User: My target is a 4'-phosphopantetheinyl transferase domain-containing protein from Tessaracoccus: MAVDVWWADLRSADVERAAELPAAERARLEELDASADRGRRLLGALLLQEALRTARGLPPGAAVELDRTCETCGGPHGRPRPSDGLGPFVSVSHSGLLVAVAASYQAAVGVDVQRTAAAGKTWDWVVAEARFKAGLPEGAGTVLQLDPPLAGYTAALTVAADEAQVVHHWPRA

My starting binder is a nanobody: QVQLVESGGGLVQAEGSLRLSCLVSGDVFFDDFLGWYRQAPGKQREFVARIVDDDIIGYADSVRGRFTISKDNSKKTLYLQMGSLQPEDTAVYYCRLFDDGDYWGQGTQVTVSS

The two are predicted to dock like this:
């Protein structure tokens, strides 16, 4: 099965594009000070909407409402899901200058990108975090190494399936 | 310099509650990985709770339903609210940030008496 992965670079962030987001997603930006953290959340939300529009065949400017309800406590800090329940499964990750979004209609997915640490443990780290995001127990699912568009990053995709292939959607200039 | 400083530990009776804080300072992204770990005497350090990307939260099975992780972005402070404490929760609790490096606090002692 194929899993689509989109990439974006924080240097392409445009604060005026916050207006493209659903109202609830715009409100989440206001939880953060004006900082690089806000820029990454904005870019992640925009890239997720682009991924959802592409996966659903929606026109430019269409927006997909998201449910971020935590399955454990009911708070607004859960994994993002389309609120209408029509999929696809999605996962978002940020590190340094990069944002990644993974999507699949066929299986739960988790993506994790991380600035490569000098200690050399980054691969095991990103695999474990990607599994967590897919809702998978240790050792479960298919693990794929991703090829991030910037040097100095390590990234993994996990998929709740026996086999998977990645289709990359690289950032635009 | 990146610094993580824990506080809020102490001695508490079983079934009691404590709230740990971790103040993060320095030039790091606050919404990458933030987590709590603990180490009991004679044991390896173990995961307790995390907040990652877009505030996604996870817990170790042993603390699920009893502990609550949270953060205050404006204060760059990570919290761990610990309820229904048991003697088995006795440990040094550490906060962790993973960004361009792997950063740890010095830890705060939590002791739960019977």

Where does it sit?

Expert: CDR1 lies by target A36, D37 and R40 and reaches W125, which CDR3 also covers. CDR2 meets target R41, H77, H94, F132 and K133, so the site mixes positive charges with aromatic surfaces. Numbering is sequential along each chain, with no antibody scheme. All structures and outcomes here are predicted, not measured.

User: Does D54E make the association less stable?

Expert: No, it is predicted to be far more stable, and this design becomes the parent. In CDR2, D54 only grazes the target, whereas E54 forms salt bridges with target R28 and R68, rests against V92 and hydrogen-bonds to R28 through its backbone. Engaging these arginines probably helps, whether or not that requires the longer side chain.

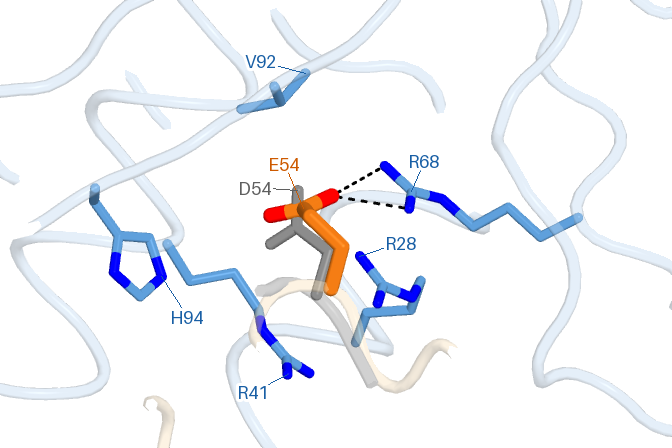
D54E near target R28, R68 and V92, with the old side chain gray, the new one orange and target residues blue. Here and below, any dashes link polar atoms that lie close in one sampled model; the text goes by what most predictions agree on, which may be fewer bonds.

User: Should D53Y bind worse than the parent?

Expert: Yes, far worse in the prediction. CDR2's D53 hydrogen-bonds to target S93 and H94 and pairs with K133. Tyrosine trades those bonds for packing and a hydrogen bond to the target R40 backbone, suggesting that a small acid suits this polar spot better.

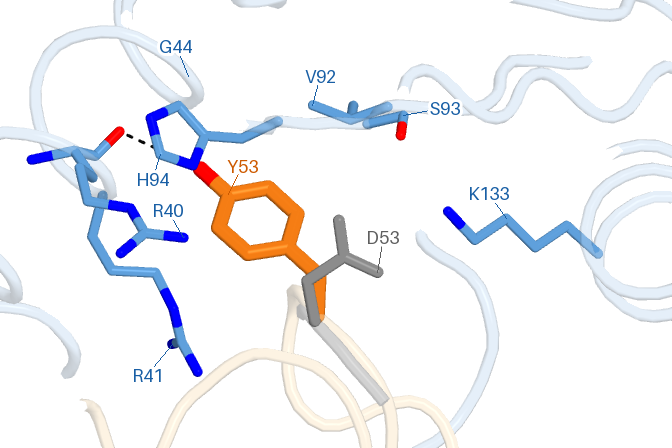
D53Y near target R40, S93, H94 and K133.

User: In the model, does F29H/F33M/R50Q tighten or loosen the complex?

Expert: It loosens the modelled complex. In CDR1, H29 keeps target R40 but loses A36 and D37, while M33 keeps W125 but loses E129. CDR2's Q50 gives up the salt bridge to target E129 and most contact with F132. Any of these losses could be responsible.

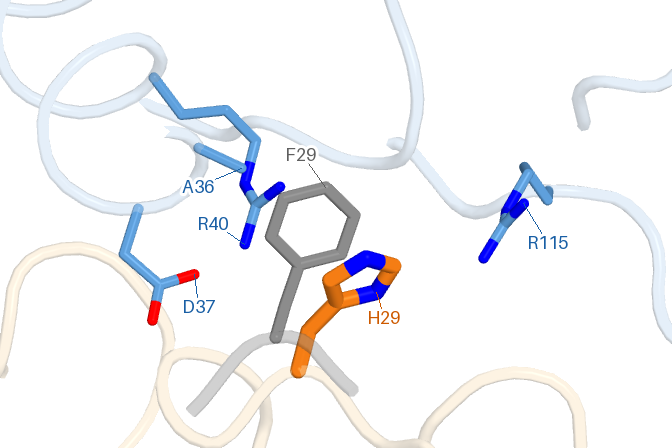
F29H near target A36, D37 and R40.

User: Can I order R50I/E54Q/I56Y without worrying about losing binding?

Expert: No, predicted binding drops sharply. These CDR2 swaps remove charges that pair with target E129, R28 and R68, and enlarge the residue against R79 and F132. The binder cannot be placed reliably, so there are no new contacts to interpret.

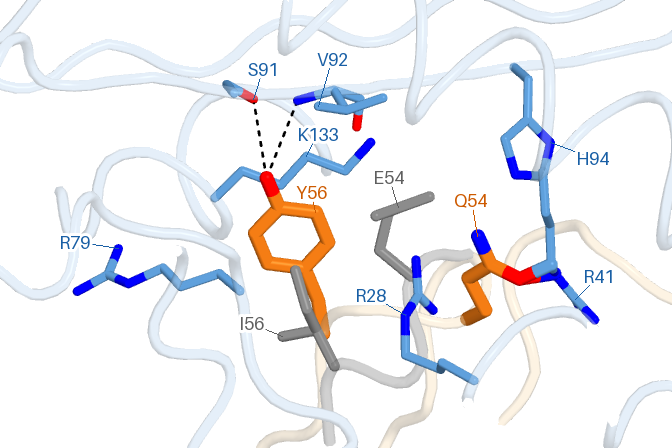
I56Y and E54Q with target R28, R79 and V92.

User: Does D31I destabilize the association?

Expert: Yes, it is predicted to be less stable. CDR1's D31 forms a salt bridge with target R41 and backbone hydrogen bonds to D37 and H94. Isoleucine merely brushes target R40, so a hydrophobic side chain seems ill suited here.

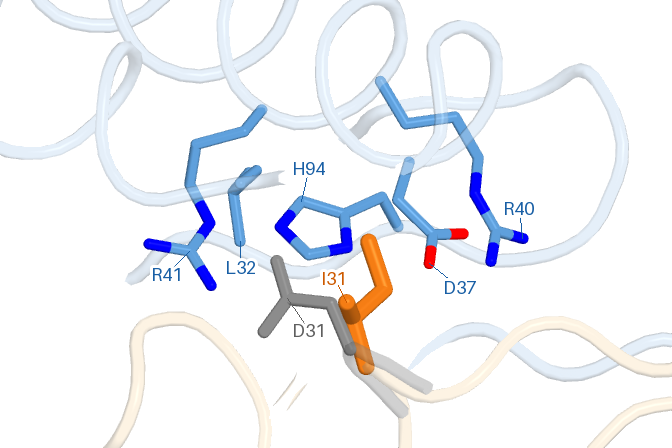
D31I near target D37, R40, R41 and H94.

User: We are deciding what to keep, so should F33Y/V52D/I57Y bind worse than the parent?

Expert: No, it is expected to bind better, and it becomes the parent. Y33 still lies against target W125 and E129, and CDR2's D52 against F132. Also in CDR2, Y57 keeps its packing with target H77 and adds a backbone-to-backbone hydrogen bond. That may help, but no single swap can take the credit.

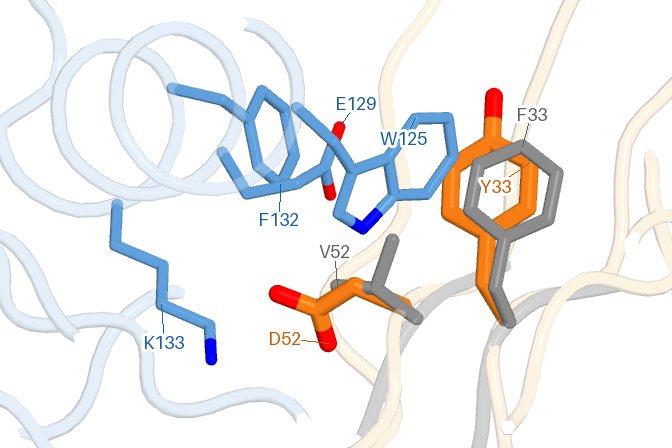
F33Y and V52D near target W125, E129 and F132.

User: Does D31A/D32F/Y33Q tighten or loosen the complex?

Expert: It loosens the computed complex. A31 loses the salt bridge to target R40 and the hydrogen bond to H94, and F32 finds no steady partner where D32 skims R40. Q33 adds hydrogen bonds to target D112 and W125, apparently too little to rescue CDR1.

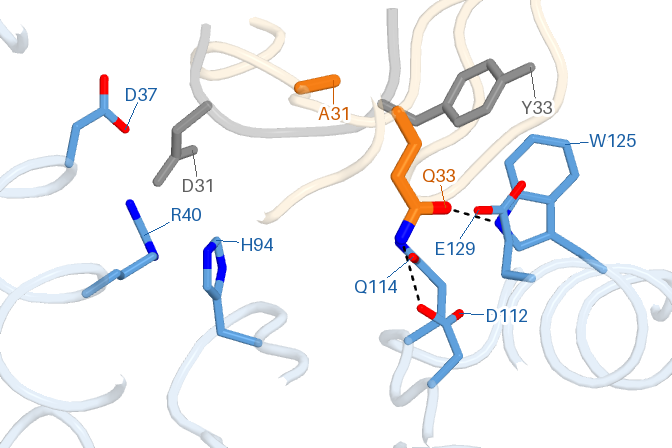
Y33Q and D31A near target R40, H94, D112 and W125.

User: Can I order E54N/D55G/F98G without losing binding?

Expert: Yes, predicted binding holds steady, though the parent stays. N54 retains the backbone bond to target R28. CDR2's G55 loses the salt bridge to target R41, while CDR3's G98 exchanges packing against Q114 and W125 for a backbone bond to K121. These side chains may be dispensable, or the changes may offset one another.

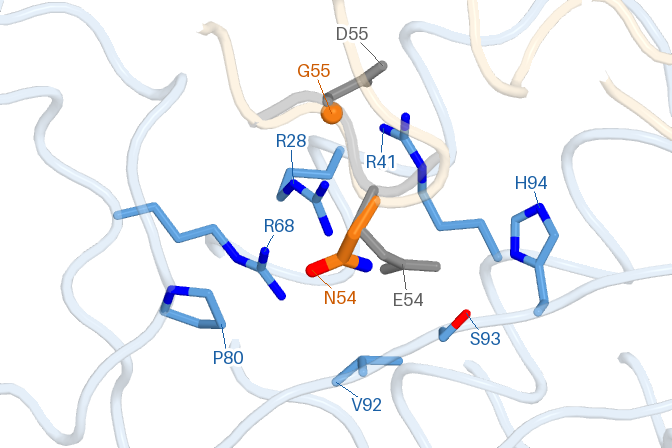
E54N and D55G near target R28, R41 and V92.

User: Does D52N/Y57T/D99F make the association less stable?

Expert: Yes, far less stable in the model. N52 loses most contact with target F132, while T57 and CDR3's F99 preserve backbone bonds to target H77 and Q114. Elsewhere, binder E54 loses its bond to target R28, and binder D100 its salt bridge to target R115, so the cost may be partly indirect.

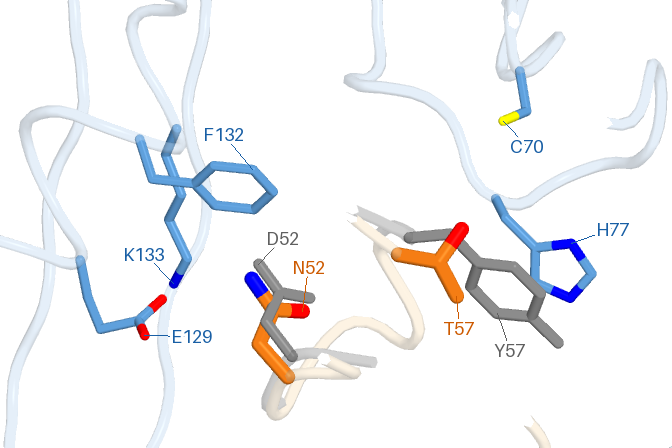
Y57T and D52N near target H77, E129 and F132.

User: Should D31N/D32N/I56F bind worse than the parent?

Expert: Yes, it is predicted to bind worse. N31 stays against target D37 but cannot form the salt bridge with R40, and N32 has no lasting contact. F56 adds target K133 to its packing, while binder D52 leaves target F132. Lost charge or crowding could explain it.

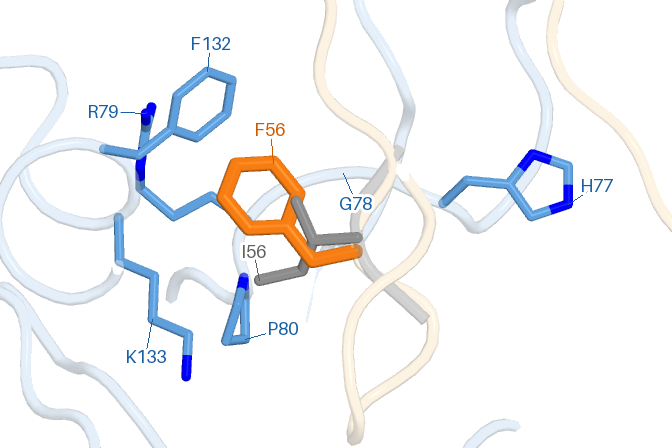
I56F near target G78, R79, F132 and K133.

User: Does Y33F/D52I/I56L tighten or loosen the complex?

Expert: It greatly loosens the modelled complex. All three positions keep their packing, and I52 and L56 also reach target K133, so local contacts do not explain it. Binder D53 and E54 lose hydrogen bonds to target H94 and R28 respectively, hinting that CDR2 shifts.

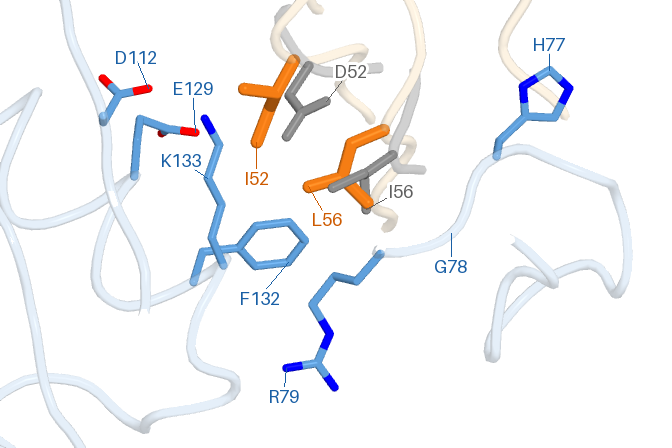
I56L and D52I near target R79, F132 and K133.

User: Is E54D safe to order?

Expert: Yes, binding is expected to hold steady, and the parent is unchanged. D54 keeps the backbone bond to target R28 and trades the V92 and H94 contacts for a salt bridge with R68. Despite the earlier gain from D54E, glutamate's extra length seems unnecessary in this parent.

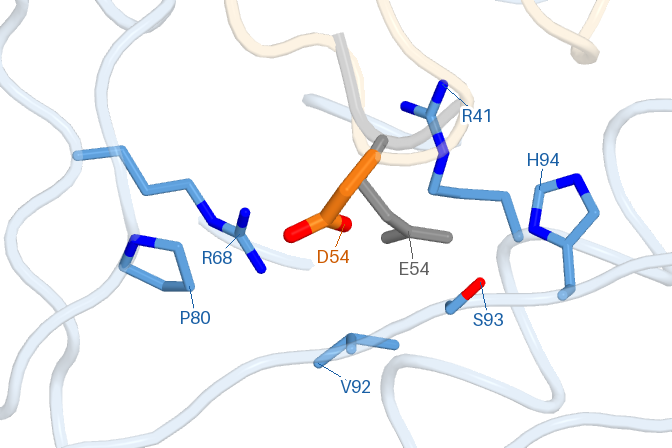
E54D near target R68, V92 and H94.

User: Does G58H destabilize the association?

Expert: Yes, predicted stability falls steeply. CDR2's G58 hardly reaches target F132. Histidine presses against that ring, but binder D52 loses contact with it and binder E54 loses its bond to target R28. The added bulk probably displaces the loop.

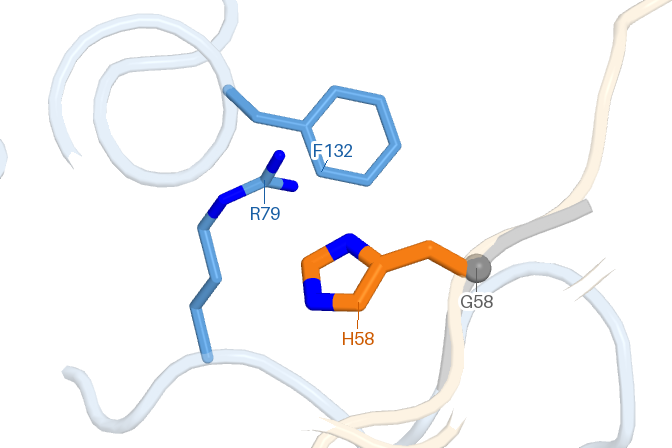
G58H near target R79 and F132.

User: Should D55G alone bind worse than the parent?

Expert: No, predicted binding is about the same, so the parent stays. Glycine gives up the salt bridge with target R41, which suggests that this pairing contributes little.

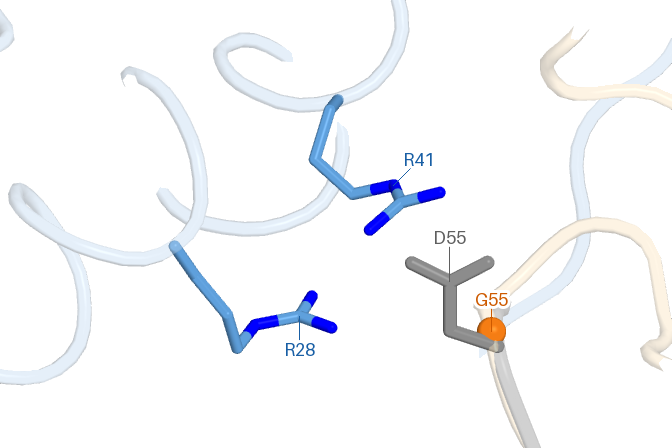
D55G near target R28 and R41.

User: Does F29L tighten or loosen the complex?

Expert: Neither; modelled binding is about the same, and the swap is not kept. In this parent F29 only skims target A36, D37 and R40. Leucine settles against A36, apparently too small a change to matter.

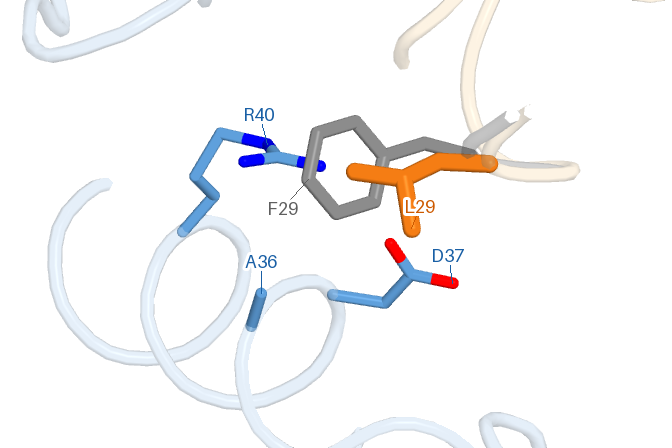
F29L near target A36, D37 and R40.

User: Can I order F29Y/E54D/F98V without losing binding?

Expert: Yes, predicted binding improves, making this the new parent. Y29 now rests against target A36 and R40, D54 forms salt bridges with R28 and R68, and V98 keeps W125 while releasing Q114. Since E54D alone changes little, the gain probably involves the other swaps or the combination.

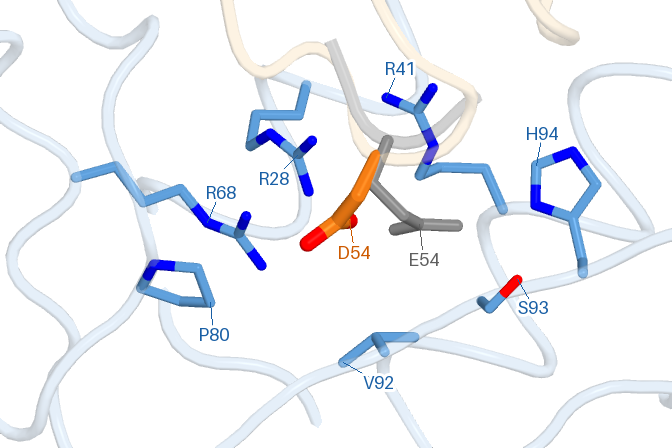
E54D near target R28, R68 and V92.

User: Which design is best overall?

Expert: That last one, predicted to bind far better than the start, with a confidently modelled interface. It carries F29Y/F33Y/V52D/I57Y/F98V, with position 54 back to aspartate: QVQLVESGGGLVQAEGSLRLSCLVSGDVYFDDYLGWYRQAPGKQREFVARIDDDDIYGYADSVRGRFTISKDNSKKTLYLQMGSLQPEDTAVYYCRLVDDGDYWGQGTQVTVSS

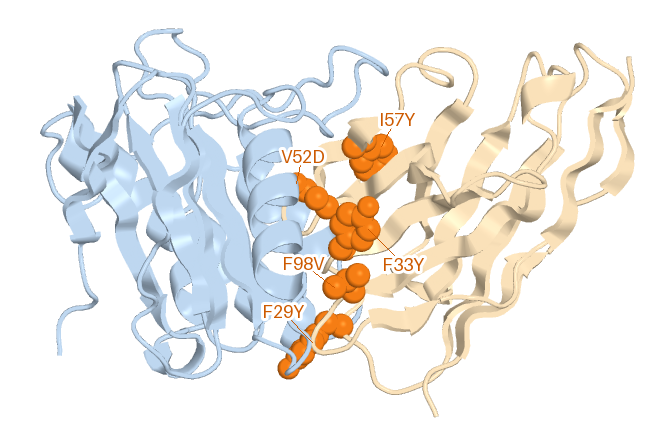
The final complex, with the target pale blue, the binder pale orange and side chains that differ from the start as orange spheres.

User: What does this target want from a binder?

Expert: The predictions favor well-placed acids: binder D53 by target S93, H94 and K133, binder D31 by target D37 and H94, and either acid at 54 facing target R28 and R68, though asparagine is tolerated there in one combination. The backbone bond from 54 to target R28 seems important, since several of the poorest designs lose it.

On evidence from combined swaps, they also favor tyrosines at binder 29, 33 and 57, against target R40, W125 and H77 respectively, with binder R50 pairing with target E129 and binder D52 and I56 against target F132. Binder positions 55 and 98 accept smaller residues.

They argue against bulk at 53 or 58, removing the acid at 31, and adding packing around target F132 at the expense of CDR2's hydrogen bonds.